# Sequence variants of a minibinder against the acetolactate synthase small subunit

## Target surface and starting design

The binder covered a mixed surface on the target, the small subunit of bacterial acetolactate synthase: a nonpolar patch on its helices, ringed by charged side chains. This subunit regulates an enzyme of branched-chain amino acid synthesis. Structures and outcomes alike were computed; no binding was ever measured, so every verdict below is a prediction.

Target sequence: MRHIISLLLENESGALSRVSGLFSARGYNIESLTVAPTDDPSLSRMTIVTSGSEEIIEQITKQLNKLIDVVRLIDLTPYRHIEREMMMVKVKVAESGDREEAKRLTDIFRGSIIDVSQETYVIELTGHGSKLDSFLEALQGFPVMEVVRSGVMGIARGEVALHL

Starting design, an 83-residue minibinder: GERVFLIFPKNEKNKKEAYKKAKKLLKKVKEELKKGKKIAVFVVSDDPEEYKGLSEEEIKDLIEEGRAFEVSLEDLEYLLSRL

Modelled complex:
């Protein structure tokens, strides 16, 4: 069962390593891991997407809460929440009509062409991971040169919040 | 006017079956719009019945979650030709 877990982490040397080491040492799944500082430079927000039985997810939560660097934790999964991921895709557009088709697909998915060269476009797209996956499937006729995905960010809707 | 919403399913087990069902669903959507229906939902899924009967509020929630957006029928036809 897929879970999206968000935590506030103190910005100490080794904090990220301790979190990733916990997953590695116990063989817990990491589908996605993102981390960036908050508006408080001493704190970072980490989002982990993982899958497992309810017992495994309960173990993950308990072990994470025991880490000294972890200040707060929320499993977003049972709450109404928003997930976003940004993707950049570089495609070859060398054949006749490729540029028009790439632009049309990009517009349909509400993305942006952010770089143009003689034979390549870079396309930026933000949304739920399922939207990004569908876009990649729609591109199957183009030579895809590289795909860069940010990993998932999640935030609870309404009054539920992860804060001090 | 007529409004069509494209939904992105979370889980997709059988992509070939999903494409077959999507082509059938497009026919149904076109017929419903011809009959005067104002809102139609489209999905590429191996279980499209899971998304049947969504309320406008449910569609709005999916849009806010980034799992749906409004699309023209012409753009849907183009998208299906790519899949």
């Amino acid at each position: 069962m897929r879970h999206i877990i968000s935590l506030l982490l103190e910005n100490e040397s080794g904090a990220l390593s301790r979190v990733s080491g916990l997953f590695s040492a116990r063989g817990y799944n990491i589908e996605s891991l993102t981390v960036a500082p908050t508006d408080d430079p001493s704190l970072s927000r980490m989002t982990i997407v993982t899958s497992g039985s309810e017992e495994i997810i309960e173990q993950i939560t308990k072990q994470l809460n025991k880490l000294i660097d972890v200040v707060r934790l929320i499993d977003l999964t049972p709450y109404r929440h928003i997930e976003r991921e940004m993707m950049m895709v570089k495609v070859k557009v060398a054949e006749s009509g490729d540029r028009e088709e790439a632009k049309r697909l990009t517009d349909i998915f509400r993305g942006s062409i952010i770089d143009v060269s003689q034979e390549t476009y870079v396309i930026e797209l933000t949304g739920h991971g399922s939207k990004l996956d569908s876009f990649l499937e729609a591109l199957q006729g183009f030579p895809v040169m590289e795909v860069v995905r940010s990993g998932v960010m999640g935030i609870a809707r309404g009054e539920v919040a992860l804060h001090l | 006017g007529e409004r069509v919403f494209l939904i992105f399913p979370k889980n997709e087990k059988n992509k070939k079956e999903a494409y077959k069902k999507a082509k059938k669903l497009l026919k149904k959507v076109k017929e419903e719009l011809k009959k005067g229906k104002k809102i139609a939902v489209f999905v590429v899924s191996d279980d499209p019945e899971e998304y049947k009967g969504l309320s406008e509020e449910e569609i709005k929630d999916l849009i806010e979650e980034g799992r749906a957006f409004e699309v023209s029928l012409e753009d849907l036809e183009y998208l299906l030709s790519r899949l």

On the target, L105, I108 and F109 formed the nonpolar patch. S130, K131, D133, S134, E137 and A138 lined a second helical stretch, and R80, R84, R104, R110 and R157 supplied positive charge around them.

In the starting design, the binder's F8, F69, Y78 and L79 covered the nonpolar patch. Its K15 and Y19, on helix 1, met the target's E137. Its acidic D61, E64 and D75 paired with target arginines, while R82 paired with the target's E101. The backbones of binder residues E65 and E70 hydrogen-bonded to the target's R84 and R110.

Each variant below was built on the best design so far and compared with it.

## 1. N11E, E12S and K15P

Together, the replacements N11E, E12S and K15P were predicted to be beneficial, and all three were carried forward. N11 and E12, in the loop before helix 1, had made no steady contact, whereas K15, at the start of that helix, had formed a salt bridge with the target's E137. Afterwards E11 lay against R2, S12 touched S130 and hydrogen-bonded to D133, and P15 rested on D133 and E137 without a charge pair. The binder's P9 also gained a backbone hydrogen bond to S130, and Y19 exchanged its bond to E137 for one to the backbone of S134. A neutral serine probably suited acidic D133 better than glutamate would, but the three replacements share the credit.

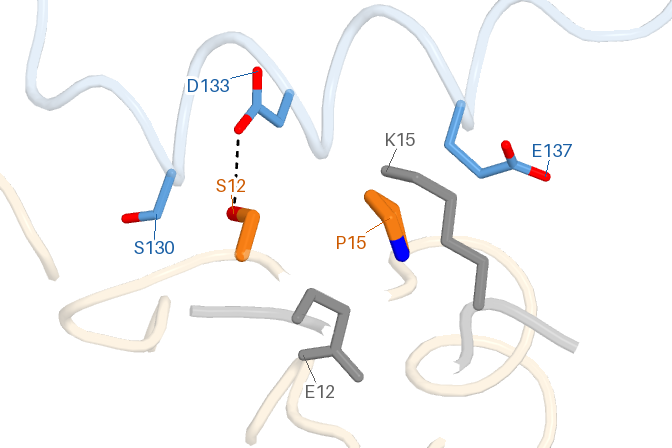
K15P and E12S near the target's S130, D133 and E137, with the old side chains in gray, the new ones in orange and the target's residues in blue. In every panel, a dashed line is a polar contact in that particular model; the text follows the consensus of the predictions, so the two can differ.

## 2. E65D and Y78H

E65D and Y78H were predicted to be neutral as a pair, and neither was kept. On helix 3, Y78 had covered the target's R104, L105 and I108; H78 instead hydrogen-bonded to E101 and R104 and lost the two nonpolar residues. On helix 2, D65 kept the backbone bond to R84 and added a salt bridge with R157. The new polar contacts may have offset the lost nonpolar ones.

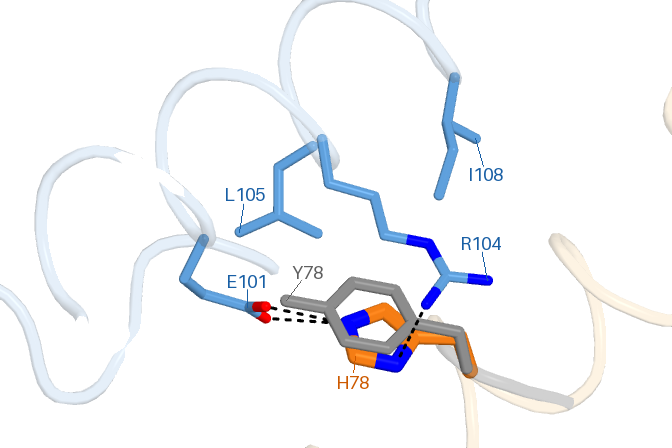
Y78H beside the target's E101, R104, L105 and I108.

## 3. P9Y, K16E and Y19F

With P9Y, K16E and Y19F in place, the modelled interaction became much weaker, so the best design so far stood. In the loop, Y9 lost both the backbone bond and the contact that P9 had made with the target's S130. On helix 1, E16 still touched E137, now with like charges close together, which was probably unfavorable. F19 lost the hydrogen bond to S134 but stayed against S134 and E137. The binder's S12 also let go of S130 and D133. This variant alone could not apportion the damage.

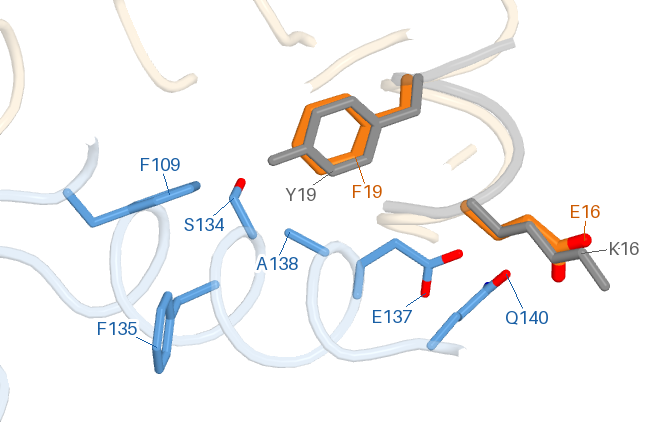
Y19F and K16E near the target's F109, S134, F135, E137, A138 and Q140.

## 4. K10L and P15K

The combination of K10L and P15K was predicted to be damaging and was dropped. K15 regained a salt bridge with the target's E137 but gave up P15's contact with D133. In the loop, L10 touched H128 as lightly as K10 had. Elsewhere, P9 lost its backbone bond to S130, E11 its contact with R2 and S12 its contact with S130, while L83 gained E137. The regained charge pair evidently did not make up for the combined losses.

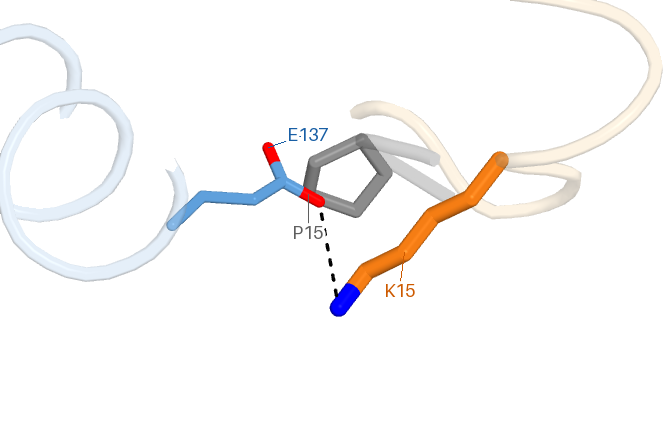
P15K beside the target's E137.

## 5. G66E and E70D

G66E and E70D were tolerated in the prediction, with no clear change either way, and were not adopted. G66, in the loop after helix 2, had made only slight contact; E66 lay against the target's R84 and G127 and formed a salt bridge with K131. On strand 3, D70 kept the backbone bond to R110 and added a salt bridge with it. Two new charge pairs brought no visible gain, perhaps because charged groups must give up water to pair.

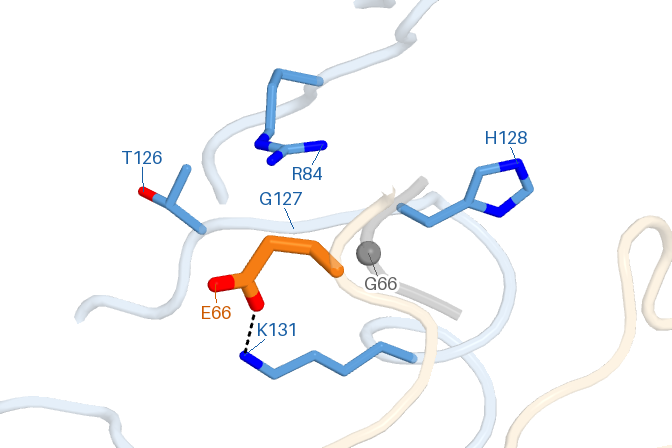
G66E near the target's R84, T126, G127, H128 and K131.

## 6. Y19Q and R67L

For Y19Q with R67L, the predicted effect was negative, and the design reverted. Y19 had rested on the target's S134 and E137 and hydrogen-bonded to the backbone of S134; Q19 held no steady contact. In the loop before strand 3, L67 still covered H128, as R67 had. E11 lost R2, and S12 lost S130 and D133. Glutamine lacks tyrosine's aromatic ring, a likely part of the loss, although R67L was not tested separately.

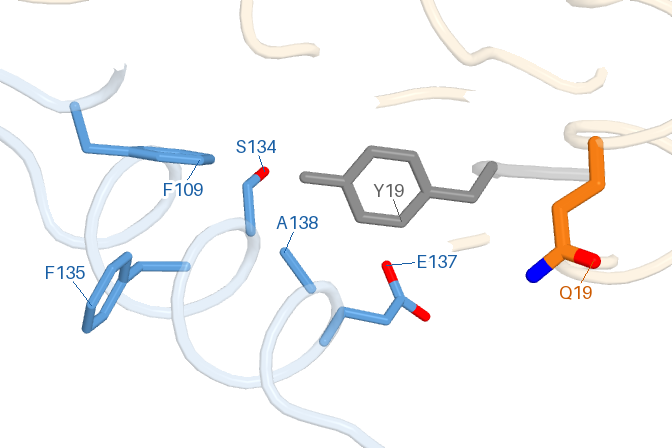
Y19Q near the target's F109, S134, F135, E137 and A138.

## 7. K10R, E74F and L79F

K10R, E74F and L79F together weakened the modelled interaction and were set aside. Each new side chain nevertheless touched more of the target: R10 reached H128, F74 covered R104, and F79, on helix 3, added S134 and A138 to L79's contact with F109. R82 and L83 also gained contacts, with A138 and E137. Against this, S12 lost S130 and D133, and P15 lost E137. The contacts do not show which replacement was at fault.

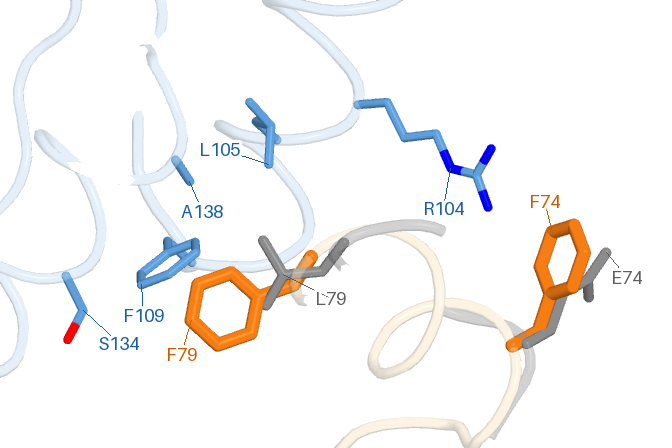
L79F and E74F near the target's R104, L105, F109, S134 and A138.

## 8. F8Y, G66S and E70S

F8Y, G66S and E70S were predicted to be strongly deleterious as a set, and none was retained. On strand 1, Y8 kept the target's S130, K131 and S134 but lost F109. S66 gained a hydrogen bond to R84, S70 kept its backbone bond to R110, and E65 gained a salt bridge with R157, while F69 lost R110. Tyrosine's polar hydroxyl may have suited nonpolar F109 less well than phenylalanine, though the variant did not isolate F8Y.

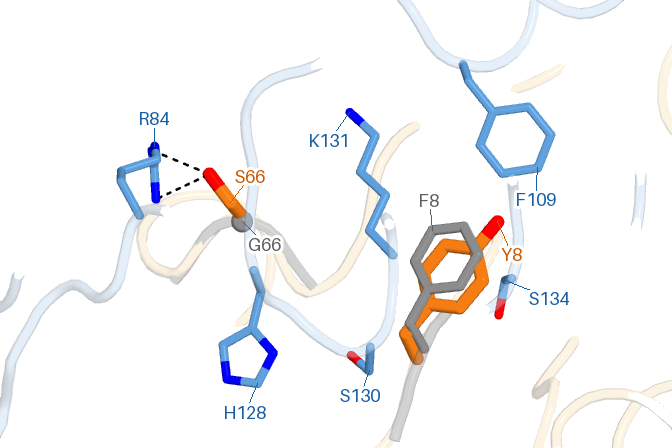
F8Y and G66S near the target's R84, F109, H128, S130, K131 and S134.

## 9. S12T and L79E

S12T and L79E brought a large predicted loss, leaving the best design so far in place. S12 had touched the target's S130 and D133, with a hydrogen bond to D133, and L79 had covered F109. The model of this variant was too uncertain for its new contacts to be read. A charged glutamate in place of leucine beside nonpolar F109 is a plausible cause, but S12T may also have contributed.

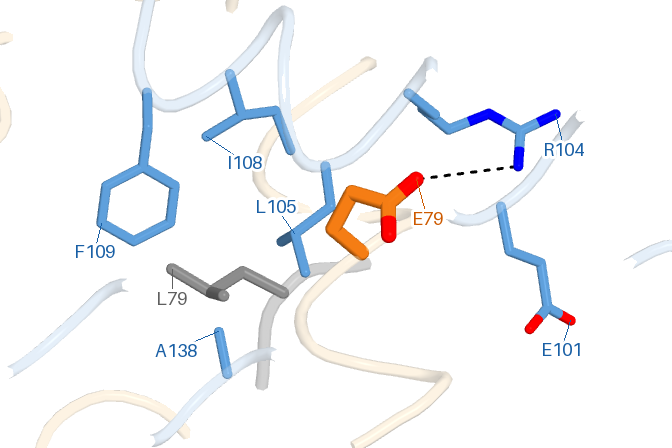
L79E near the target's E101, R104, L105, I108, F109 and A138.

## 10. K35E and L83F

K35E and L83F were predicted to be advantageous together, and both joined the best design so far. Residue 35, on helix 1, made no steady target contact before or after. At the C-terminal end, L83 had touched only the target's Q140, whereas F83 covered E137, A138 and Q140. The neighboring R82 also gained a backbone hydrogen bond to Q140. The larger nonpolar ring probably helped by covering more surface, although the pair was not separated here.

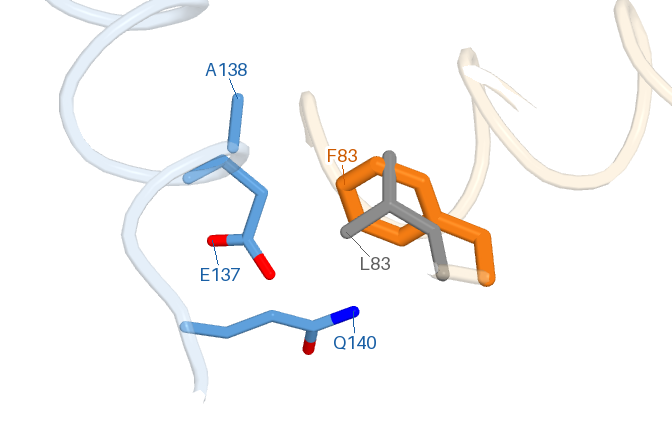
L83F beside the target's E137, A138 and Q140.

## 11. E11N and K16R

E11N with K16R was predicted to be damaging, and the earlier residues were restored. R16 did more than K16 on paper: it kept its contact with the target's E137, formed a salt bridge with it and hydrogen-bonded to Q140. N11 touched R2 as lightly as E11 had. The only recorded losses were S12's contacts with S130 and D133, which may account for part of the result.

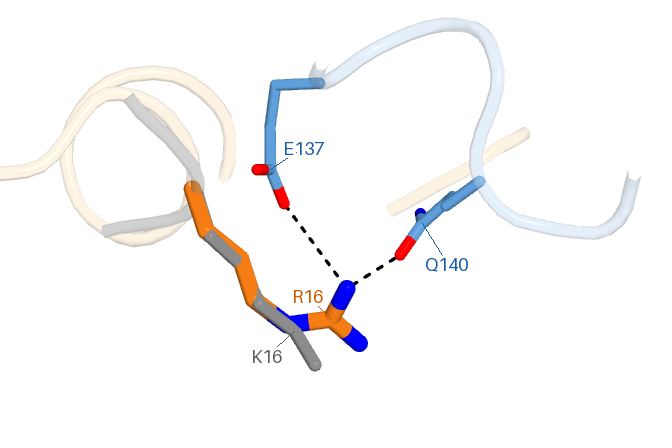
K16R beside the target's E137 and Q140.

## 12. E64D and E70D

E64D and E70D left the prediction essentially unchanged and were not carried forward. On helix 2, the shorter D64 kept the salt bridge with the target's R157 but covered less of that side chain. D70 again kept its backbone bond to R110 and added a salt bridge, and P9 gained contact with S130. Preserving the negative charge at both positions probably explains the tolerance.

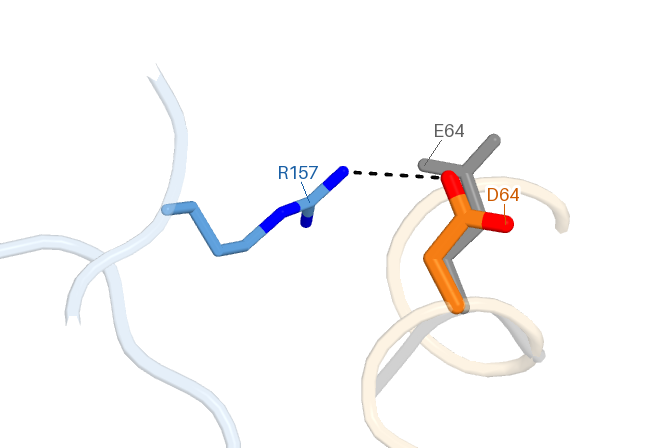
E64D beside the target's R157.

## 13. K16F and D75L

K16F and D75L made the modelled interaction far weaker, and both were discarded. F16 kept the target's E137 and added Q140. On helix 3, L75 stayed against I108 but lost the salt bridge that D75 had made with R104. Losing that charge pair is a likely contributor, but the share due to K16F remains unknown.

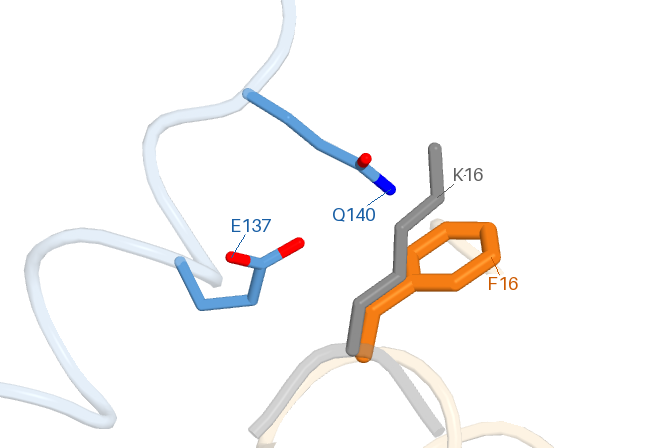
K16F beside the target's E137 and Q140.

## 14. P9Y and Y19F

P9Y and Y19F carried a strongly negative predicted effect, so neither was kept. Y9 lost the backbone bond to the target's S130 and found no steady contact. F19 stayed against S134 but lost E137 and the hydrogen bond. S12 again lost S130 and D133, despite a new salt bridge from E11 to R2 and a hydrogen bond from R67 to H128. The large tyrosine may have fitted poorly in the loop, but the contacts alone cannot separate the two replacements.

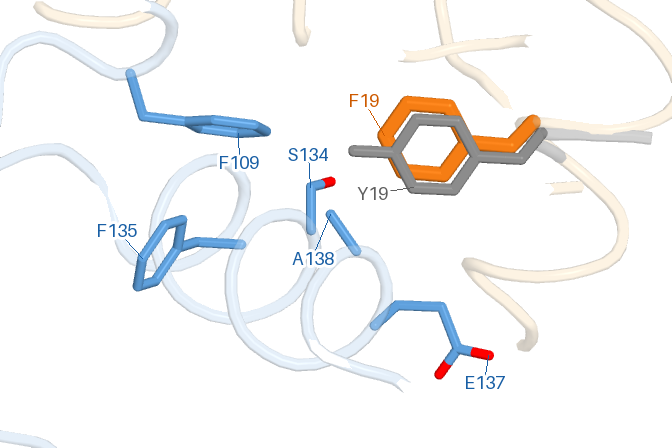
Y19F near the target's F109, S134, F135, E137 and A138.

## 15. Y19F and E35K

Y19F and E35K proved neutral in the prediction, and the best design so far was unchanged. F19 gave up the hydrogen bond to the backbone of S134 yet still covered the target's S134 and E137. K35, like E35, touched nothing steadily, while P9 gained contact with S130. The aromatic ring therefore seemed to matter more than the hydroxyl, which points to P9Y as the likelier source of the loss in the previous variant.

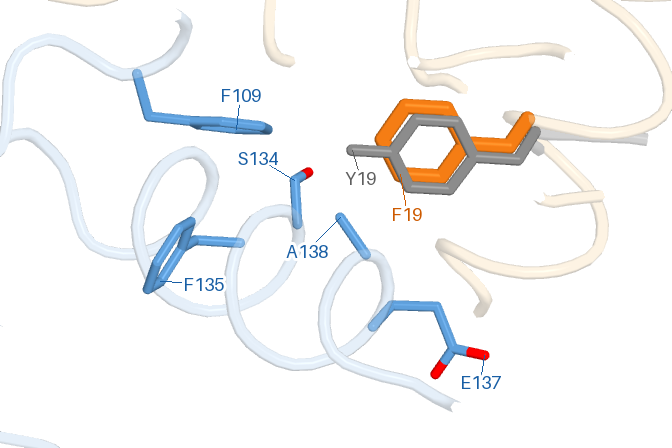
Y19F near the target's F109, S134, F135, E137 and A138.

## 16. P9L and Y19V

P9L and Y19V were predicted to be severely damaging and went no further. Neither L9 nor V19 made steady contact, so P9's backbone bond to the target's S130 and all of Y19's contacts disappeared. S12 lost S130 and D133, and P15 lost E137; E65 gained a salt bridge with R157, and R82 touched F142. Valine is smaller and has no ring, so it probably could not replace tyrosine, though P9L was changed alongside it.

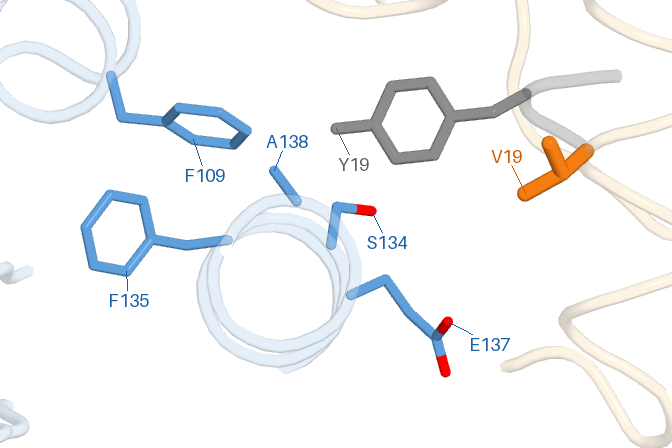
Y19V near the target's F109, S134, F135, E137 and A138.

## 17. Y19F and E74K

Y19F and E74K were tolerated in the prediction, without a gain that would have displaced the best design so far. F19 again covered the target's S134 and E137 without the hydrogen bond. On helix 3, K74 lost E74's salt bridge with R104 and only grazed that residue. The binder's D75 may have sufficed as a negative partner for R104.

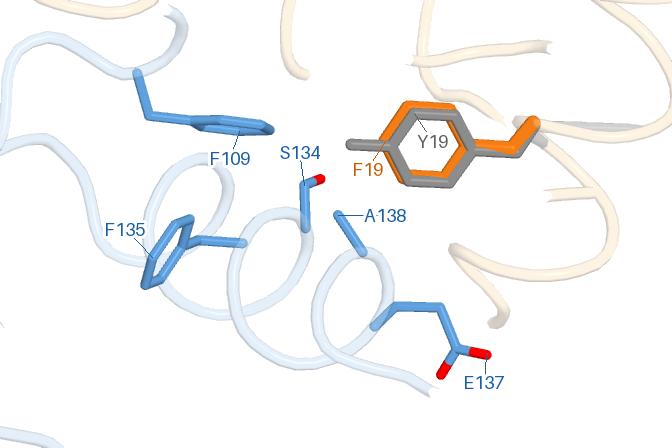
Y19F near the target's F109, S134, F135, E137 and A138.

## 18. F8L and K10Y

F8L and K10Y greatly weakened the modelled interaction and were rejected. L8 gained a backbone bond to the target's S130 and still touched S130, K131 and S134, but it lost F109, as Y8 had. Y10 covered H128 more fully than K10. S12 lost S130 and D133, and F69 lost I108. Leucine's lack of an aromatic ring probably cost contact with F109, though K10Y was not isolated.

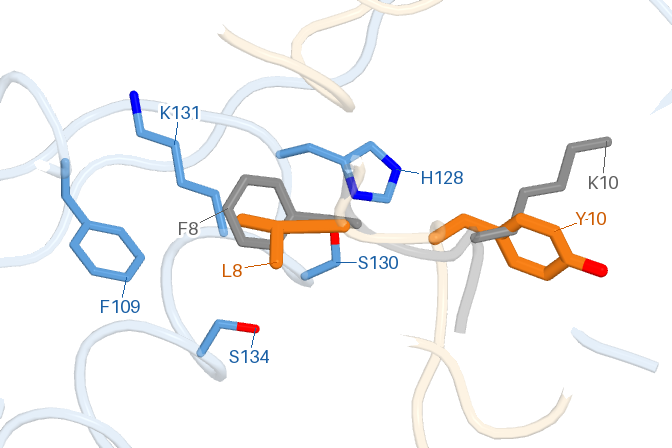
F8L and K10Y near the target's F109, H128, S130, K131 and S134.

## The overall best design

The best design overall was the variant of section 10, carrying N11E, E12S, K15P, K35E and L83F. It was predicted to bind far more strongly than the starting design.

Final design: GERVFLIFPKESKNPKEAYKKAKKLLKKVKEELKEGKKIAVFVVSDDPEEYKGLSEEEIKDLIEEGRAFEVSLEDLEYLLSRF

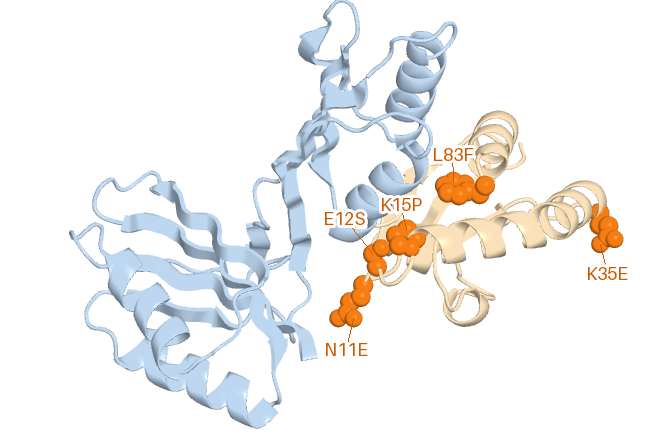
The whole final complex, with the target in pale blue, the binder in pale orange and the side chains that differ from the start as orange spheres.

## What this target wants from a binder

The predictions favored an aromatic, nonpolar core against the target's L105, I108 and F109. At binder position 8, phenylalanine was the residue to keep: tyrosine and leucine both lost F109 in much weaker variants, though each had companions. Position 79 favored leucine, with phenylalanine and especially glutamate appearing in weaker combinations. Position 19 needed an aromatic ring, and phenylalanine served about as well as tyrosine.

At the edge, phenylalanine at position 83 looked favorable against E137, A138 and Q140. Proline at position 15 was present in the better designs, and restoring lysine there accompanied a loss. Proline at position 9 and serine at position 12 also looked worth keeping, since their contacts with S130 and D133 often vanished in weaker variants.

Acidic side chains suited the target's arginines: position 64 accepted either acid facing R157, and aspartate at position 75 paired with R104. Position 74 was more permissive. Lysine at position 16 was best left alone, as every variant that changed it was weaker, always with other replacements present.

The predictions advised against placing negative charge near E137 or F109, and against trusting added contacts by themselves. Several variants gained salt bridges or aromatic contacts and still came out no better.